Changing a minibinder against a Pediococcus biotin carboxyl carrier protein

The target was the biotin carboxyl carrier protein of Pediococcus acetyl-CoA carboxylase: MEEIDLDKLLTKLDQSSFTSFEIHDGDFNLKVKKEAVAVSQPVMQNNPPVAEAAPSVPESEPLAEIKAPFVGVVYFAPAEGEDPYIQEGSTVKKGDTVALIEAMKMFNEVHSPIEGEVVEILVDNGSMVEYDQPIARIREK

The starting design was a minibinder of 93 residues: SLVLRFEMEVDFRDDGGRRFIFIFEFVVVLDPRLSRRENLRLVMREYRRVRREIRREFRRAAGRRARRIQRFVERVLVVIAFQAIREVERLHQ

Predicted structure:
Amino acid sequence: MEEIDLDKLLTKLDQSSFTSFEIHDGDFNLKVKKEAVAVSQPVMQNNPPVAEAAPSVPESEPLAEIKAPFVGVVYFAPAEGEDPYIQEGSTVKKGDTVALIEAMKMFNEVHSPIEGEVVEILVDNGSMVEYDQPIARIREK
Amino acid sequence: SLVLRFEMEVDFRDDGGRRFIFIFEFVVVLDPRLSRRENLRLVMREYRRVRREIRREFRRAAGRRARRIQRFVERVLVVIAFQAIREVERLHQ
């Protein structure tokens, strides 16, 4: 009941422009505020180095990667609560659906480019991925 | 540059009755001199940073209710990230 209502609210918020909103549900309270400020001076780049992408690789075996074809939210199952398309240890054939990516309320299937075994799932279900981001590693057969 | 700041304040009680107040900030500096792709990478980096922070803080809260609230907060973070992505697209039109 409450999860279905919250999902509907999230969909509505995603479609809207907001500067703030609040959600109150019993002992749960959420406040979100948005601020956007144009700055004419050069902004100090105080972002940390992009090191988080760096140390993902040195496995002893060459593995193929399945990559996100565009920015969106990745789902490894056709619907919430259903069995996933793949998990670690799964065997896939070329063209098998391995994930969905949701962007702007459109769902697009991600297909395995090769036949092989899924060695590792690199991203969490329901997380955002960017263009060309690896989402799974396959040991080619 | 465009500075986008979102603040999420989360106030709840866990299954043990303990009250928690978490504050998460999502802050990106979008620079029109960077490419669309470079600005999108800044958004995605901040998304991942805040998601890690959410997971870290929610470890302090116990039980099924905390896990359910955590999932909802992570969904709100996705909404925030898409808002930021829309600002990148607007900046590069």
């Amino acid at each position: 009941m409450e999860e279905i209502d919250l999902d509907k609210l999230l969909t509505k918020l995603d479609q809207s422009s907001f500067t703030s909103f609040e959600i109150h549900d019993g002992d749960f309270n959420l406040k979100v505020k948005k601020e956007a400020v144009a700055v004419s001076q050069p902004v100090m780049q105080n972002n940390p180095p992009v090191a988080e992408a760096a140390p993902s690789v040195p496995e002893s075996e060459p593995l193929a990667e399945i990559k996100a074809p565009f920015v969106g939210v990745v789902y490894f199952a056709p619907a919430e609560g259903e069995d996933p398309y793949i998990q670690e240890g799964s065997t896939v054939k070329k063209g098998d659906t391995v994930a969905l990516i949701e962007a702007m309320k459109m769902f697009n299937e991600v297909h395995s480019p090769i036949e092989g075994e899924v060695v590792e799932i690199l991203v969490d279900n329901g997380s955002m991925v960017e263009y060309d981001q690896p989402i799974a590693r396959i040991r080619e057969k | 540059s465009l500075v986008l700041r979102f603040e999420m304040e989360v106030d709840f009680r866990d299954d043990g009755g303990r009250r928690f107040i978490f504050i998460f900030e999502f802050v990106v500096v979008l620079d029109p001199r960077l490419s669309r792709r470079e600005n999108l990478r800044l958004v995605m980096r901040e998304y991942r940073r805040v998601r890690r922070e959410i997971r870290r803080e929610f470890r302090r809260a116990a039980g099924r209710r905390a896990r359910r609230i955590q999932r909802f907060v992570e969904r709100v973070l996705v909404v925030i990230a898409f808002q930021a992505i829309r600002e990148v697209e607007r900046l590069h039109q």

The site had three parts. The binder's first strand paired with target N29 to V39 through backbone hydrogen bonds. Its second helix lay against a largely hydrophobic surface including target L6, L10, L13 and F18, edged by the acidic D7 and D14. Both binder helices met a patch around target M128. Every structure and outcome described here was a computed prediction, with no laboratory measurement behind it.

Each variant was made from the best design so far, called the parent sequence. Versus the initial parent sequence, R45→N/I69→G was predicted to bind about equally well. Binder position 45 lost its packing against target N47 and P48, and G69 only grazed target F28. New contacts from binder V10 to target F28 and binder R13 to the backbone of target D27 may have compensated. Neither change was kept.

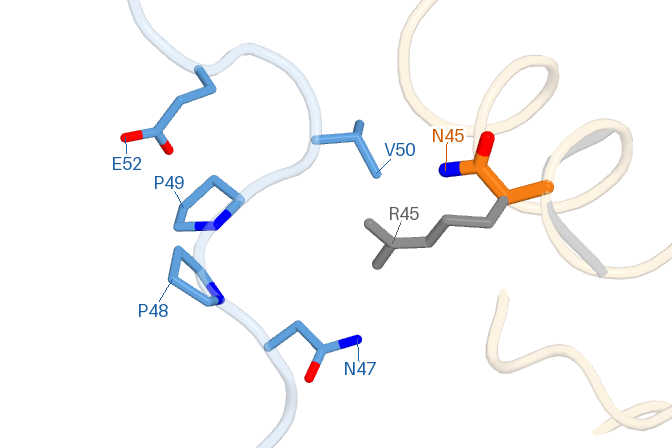
Binder R45→N is shown with target N47, P48, P49, V50 and E52, with the old side chain gray, the new one orange and target residues blue. These views use one predicted model apiece and draw its polar contacts as dashes; some don't hold up in repeat predictions, and the text doesn't count them.

The E7→L change seemed to do little to predicted binding and was dropped. Both residues made a backbone hydrogen bond to target K33, a form of strand pairing that depends little on the side chain.

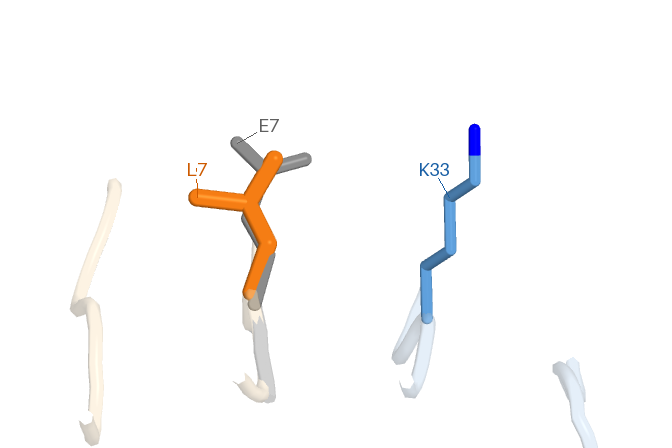
Binder E7→L is shown with target K33.

Under the F12→L/F82→D variant, interaction with the target was predicted to be disfavoured. Binder L12 only brushed target F28, against which the phenylalanine had packed. Binder F82 had covered target G72, V73 and M128, whereas D82 lost that packing and sat near the like charge of target D14. Either change could have been costly, and both were discarded.

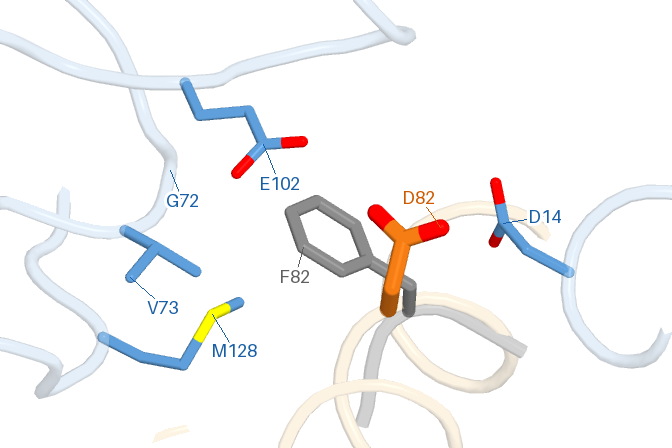
Binder F82→D is shown with target D14, G72, V73, E102 and M128.

For variant M44→R/V78→E, predicted affinity decreased relative to the parent sequence, which was retained. Binder M44 had rested against target M128, V129 and E130, and binder V78 against M128. Their replacements kept almost none of this contact, and binder A81 and F82 also lost target M128. Charge probably suited this hydrophobic patch poorly, although the changes were not tested separately.

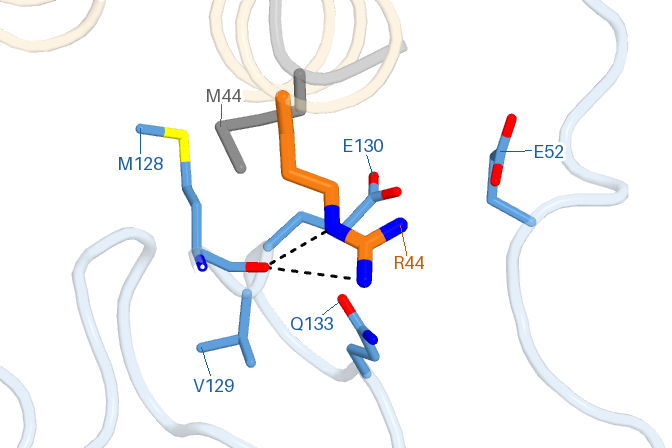
Binder M44→R is shown with target E52, M128, V129, E130 and Q133.

With L40→E in place, the binder was predicted to outperform the parent sequence, and the change was carried forward. In the first helix, L40 had made no lasting target contact, and E40 only just reached target V71. However, binder R37 now packed against target Y131, and binder I85 against target V71. The benefit may therefore have been indirect, arising from how the helices settled.

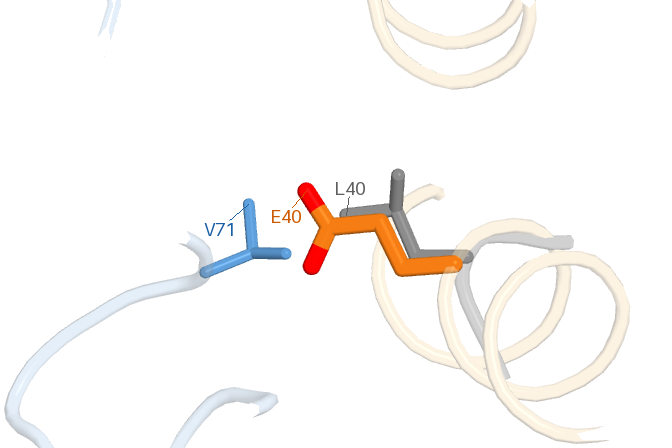
Binder L40→E is shown with target V71.

Versus this new parent sequence, V3→L was expected to bind about equally well and was not kept. Leucine preserved the backbone hydrogen bond from the first strand to target V37.

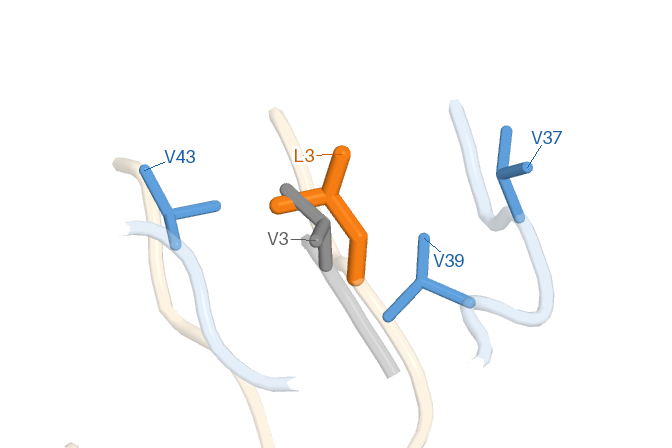
Binder V3→L is shown with target V37, V39 and V43.

The L91→I change appeared to make little difference to predicted binding and was left behind. Neither side chain, near the end of the second helix, held a contact with the target.

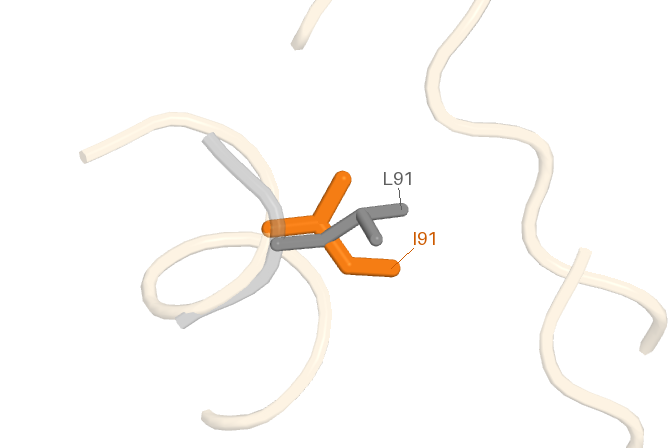
Binder L91→I is shown, with no target residue near enough to draw.

Under the D11→R variant, the modelled interaction was essentially unaffected, and the parent sequence stood. The backbone hydrogen bond to target N29 survived the charge reversal, suggesting that the main chain did the work here too.

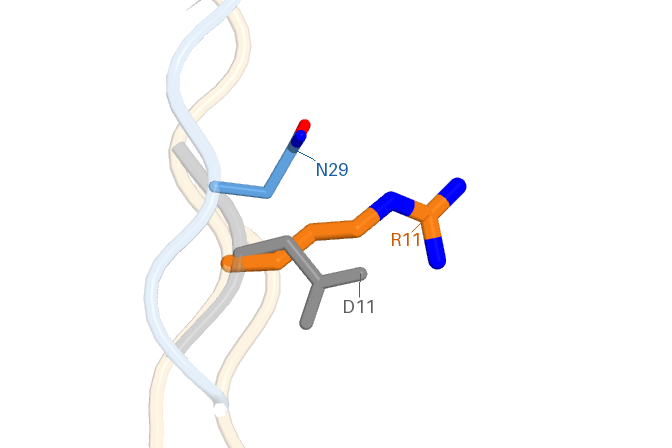
Binder D11→R is shown with target N29.

For variant R37→A/E40→R, computed affinity fell relative to the parent sequence, and the pair was rejected. Binder A37 lost the packing against target Y131, and neither R40 nor binder I85 kept contact with target V71. This undid the contacts that had arrived with L40→E, supporting their value without showing which change was responsible.

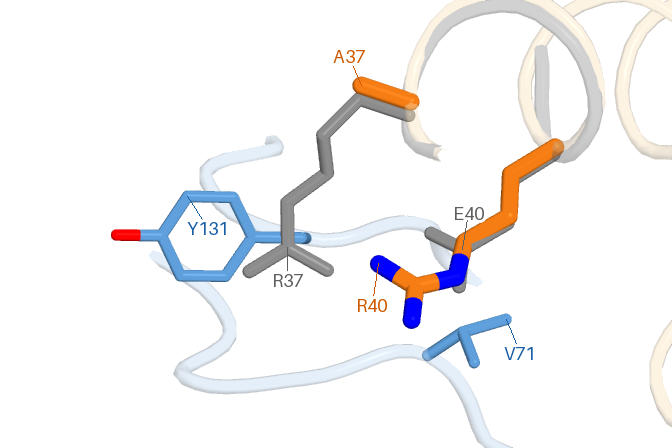
Binder R37→A/E40→R is shown with target V71 and Y131.

With Y47→L/I80→Y in place, the binder was predicted to underperform the parent sequence by a wide margin, and neither change was kept. Binder Y47 had packed against target M128 and hydrogen-bonded to its backbone, while binder I80 had met target V32. The variant could not be placed reliably on the target, so its contacts were unknown. Losing the tyrosine hydroxyl at 47 and crowding at 80 were both plausible causes.

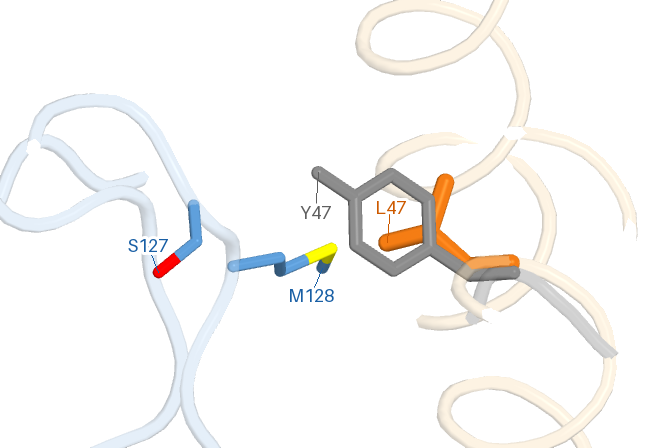
Binder Y47→L is shown with target S127 and M128.

Versus the parent sequence, L4→V/A81→F was predicted to bind worse and was discarded. Binder V4 only skimmed target A36, where leucine had packed, and F81 met target V71 instead of M128. Binder Y47 lost its hydrogen bond to target M128, binder R55 its salt bridge to target D124, and binder F82 its contact with target V73. The large ring may have displaced the helices, though the strand change could also have contributed.

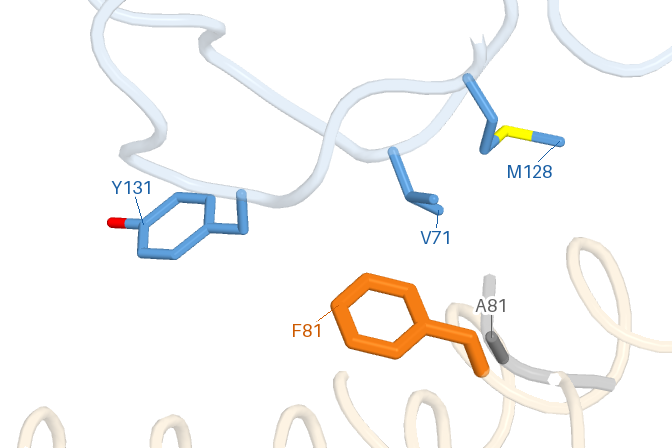
Binder A81→F is shown with target V71, M128 and Y131.

The I21→V change seemed neutral in the prediction and was not adopted. This second-strand position had no persistent target contact with either residue.

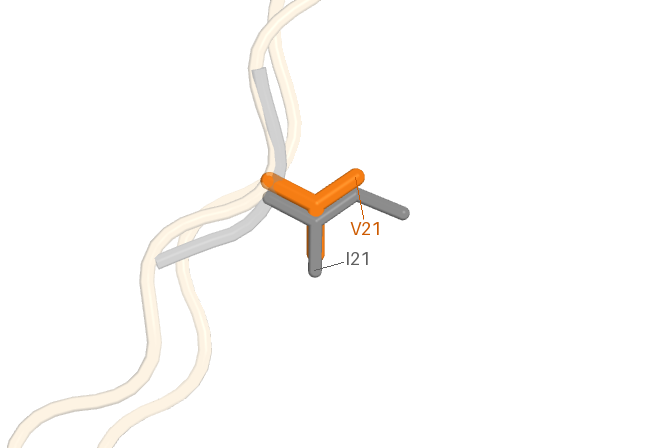
Binder I21→V is shown, with no target residue close enough to include.

Under the V3→L/V79→F variant, interaction with the target was predicted to be favoured, and both changes entered the parent sequence. Binder L3 kept the backbone bond to target V37. In the second helix, F79 retained valine's contacts with target L10, L13 and D14 and also reached F18. Nearby, binder Q83 gained a hydrogen bond to target D14, although some packing was lost, including binder F6 against target F18. Since V3→L alone had been neutral, the gain probably came from the aromatic ring filling this hydrophobic surface more fully.

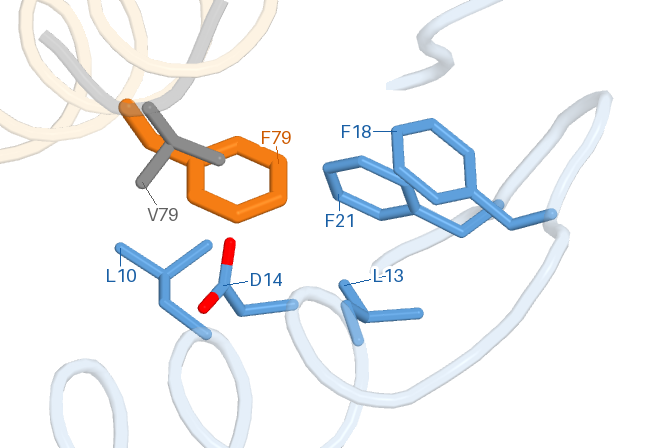
Binder V79→F is shown with target L10, L13, D14, F18 and F21.

For variant R13→H, predicted affinity roughly matched that of the parent sequence, which stayed in place. Histidine kept arginine's packing against target D27 and added a hydrogen bond to it, but the extra bond brought no evident advantage.

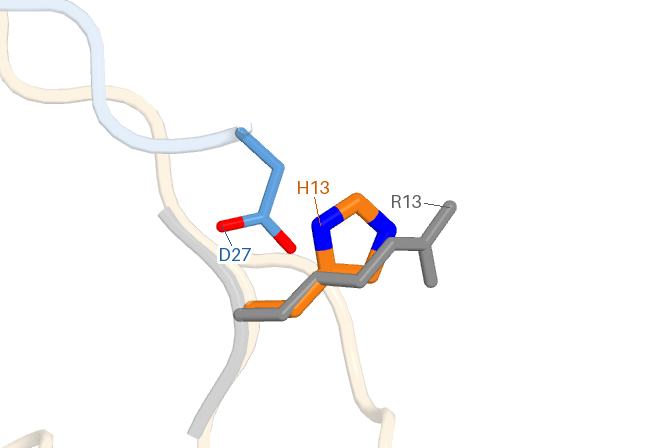
Binder R13→H is shown with target D27.

With V29→S in place, the binder was expected to roughly match the parent sequence, and the change was dropped. In the second strand, V29 had by now come to pack against target Q45 and make a backbone hydrogen bond to it. Serine kept only the packing, suggesting that the bond mattered little.

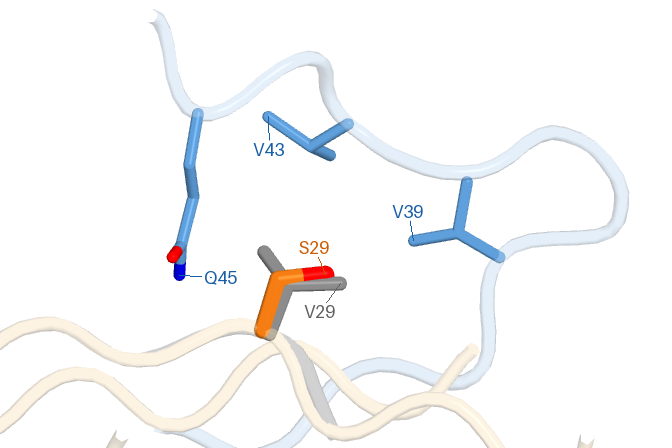
Binder V29→S is shown with target V39, V43 and Q45.

Versus the parent sequence, F82→M was predicted to bind better and was kept. Methionine preserved the packing against target G72, V73 and M128, but not A103. Binder R33 gained contact with target P42, binder E40 settled against target V71, and binder R48 hydrogen-bonded to target Q133, while binder V29 left target Q45. A flexible hydrophobic side chain may have let the surrounding interface fit better, without the charge that aspartate had introduced here.

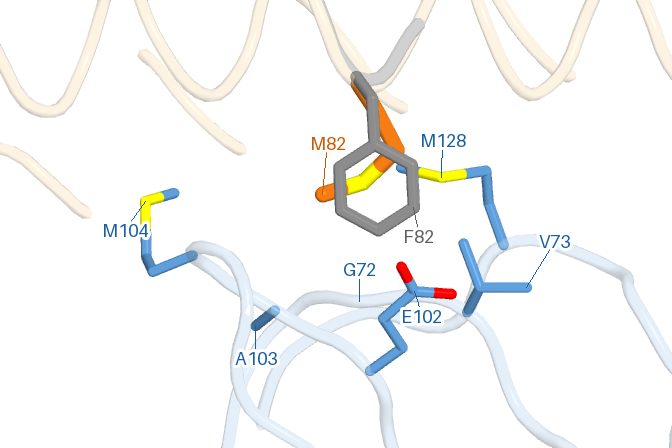
Binder F82→M is shown with target G72, V73, E102, A103, M104 and M128.

The best design overall carried V3→L/L40→E/V79→F/F82→M. Its interface was confidently modelled, and it was predicted to bind far better than the start. Its sequence was: SLLLRFEMEVDFRDDGGRRFIFIFEFVVVLDPRLSRRENERLVMREYRRVRREIRREFRRAAGRRARRIQRFVERVLVFIAMQAIREVERLHQ

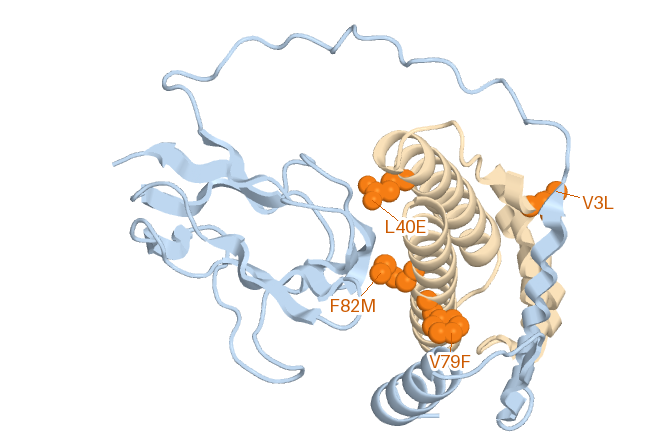
The final complex is shown with the target pale blue, the binder pale orange and the side chains of V3→L/L40→E/V79→F/F82→M as orange spheres.

The predictions favoured a binder strand paired with target N29 to V39, where binder positions 3, 7 and 11 tolerated new side chains while their backbone bonds remained. Against the surface around target L6, L10 and F18, the best design used hydrophobic F72 and V76, and phenylalanine appeared preferable to valine at binder position 79. Binder R75 and R86 supplied positive partners for target D7 and D14.

Around target M128, the predictions favoured hydrophobic binder residues at 44 and 78, a hydrogen-bonding tyrosine at 47, a small residue at 81 and methionine at 82, with binder E40 and R37 beside target V71 and Y131. They argued against charge at binder positions 44, 78 and 82, bulky rings at 80 and 81, and the loss of Y47 or of R37 and E40, although each of these cautions rested on changes made in pairs.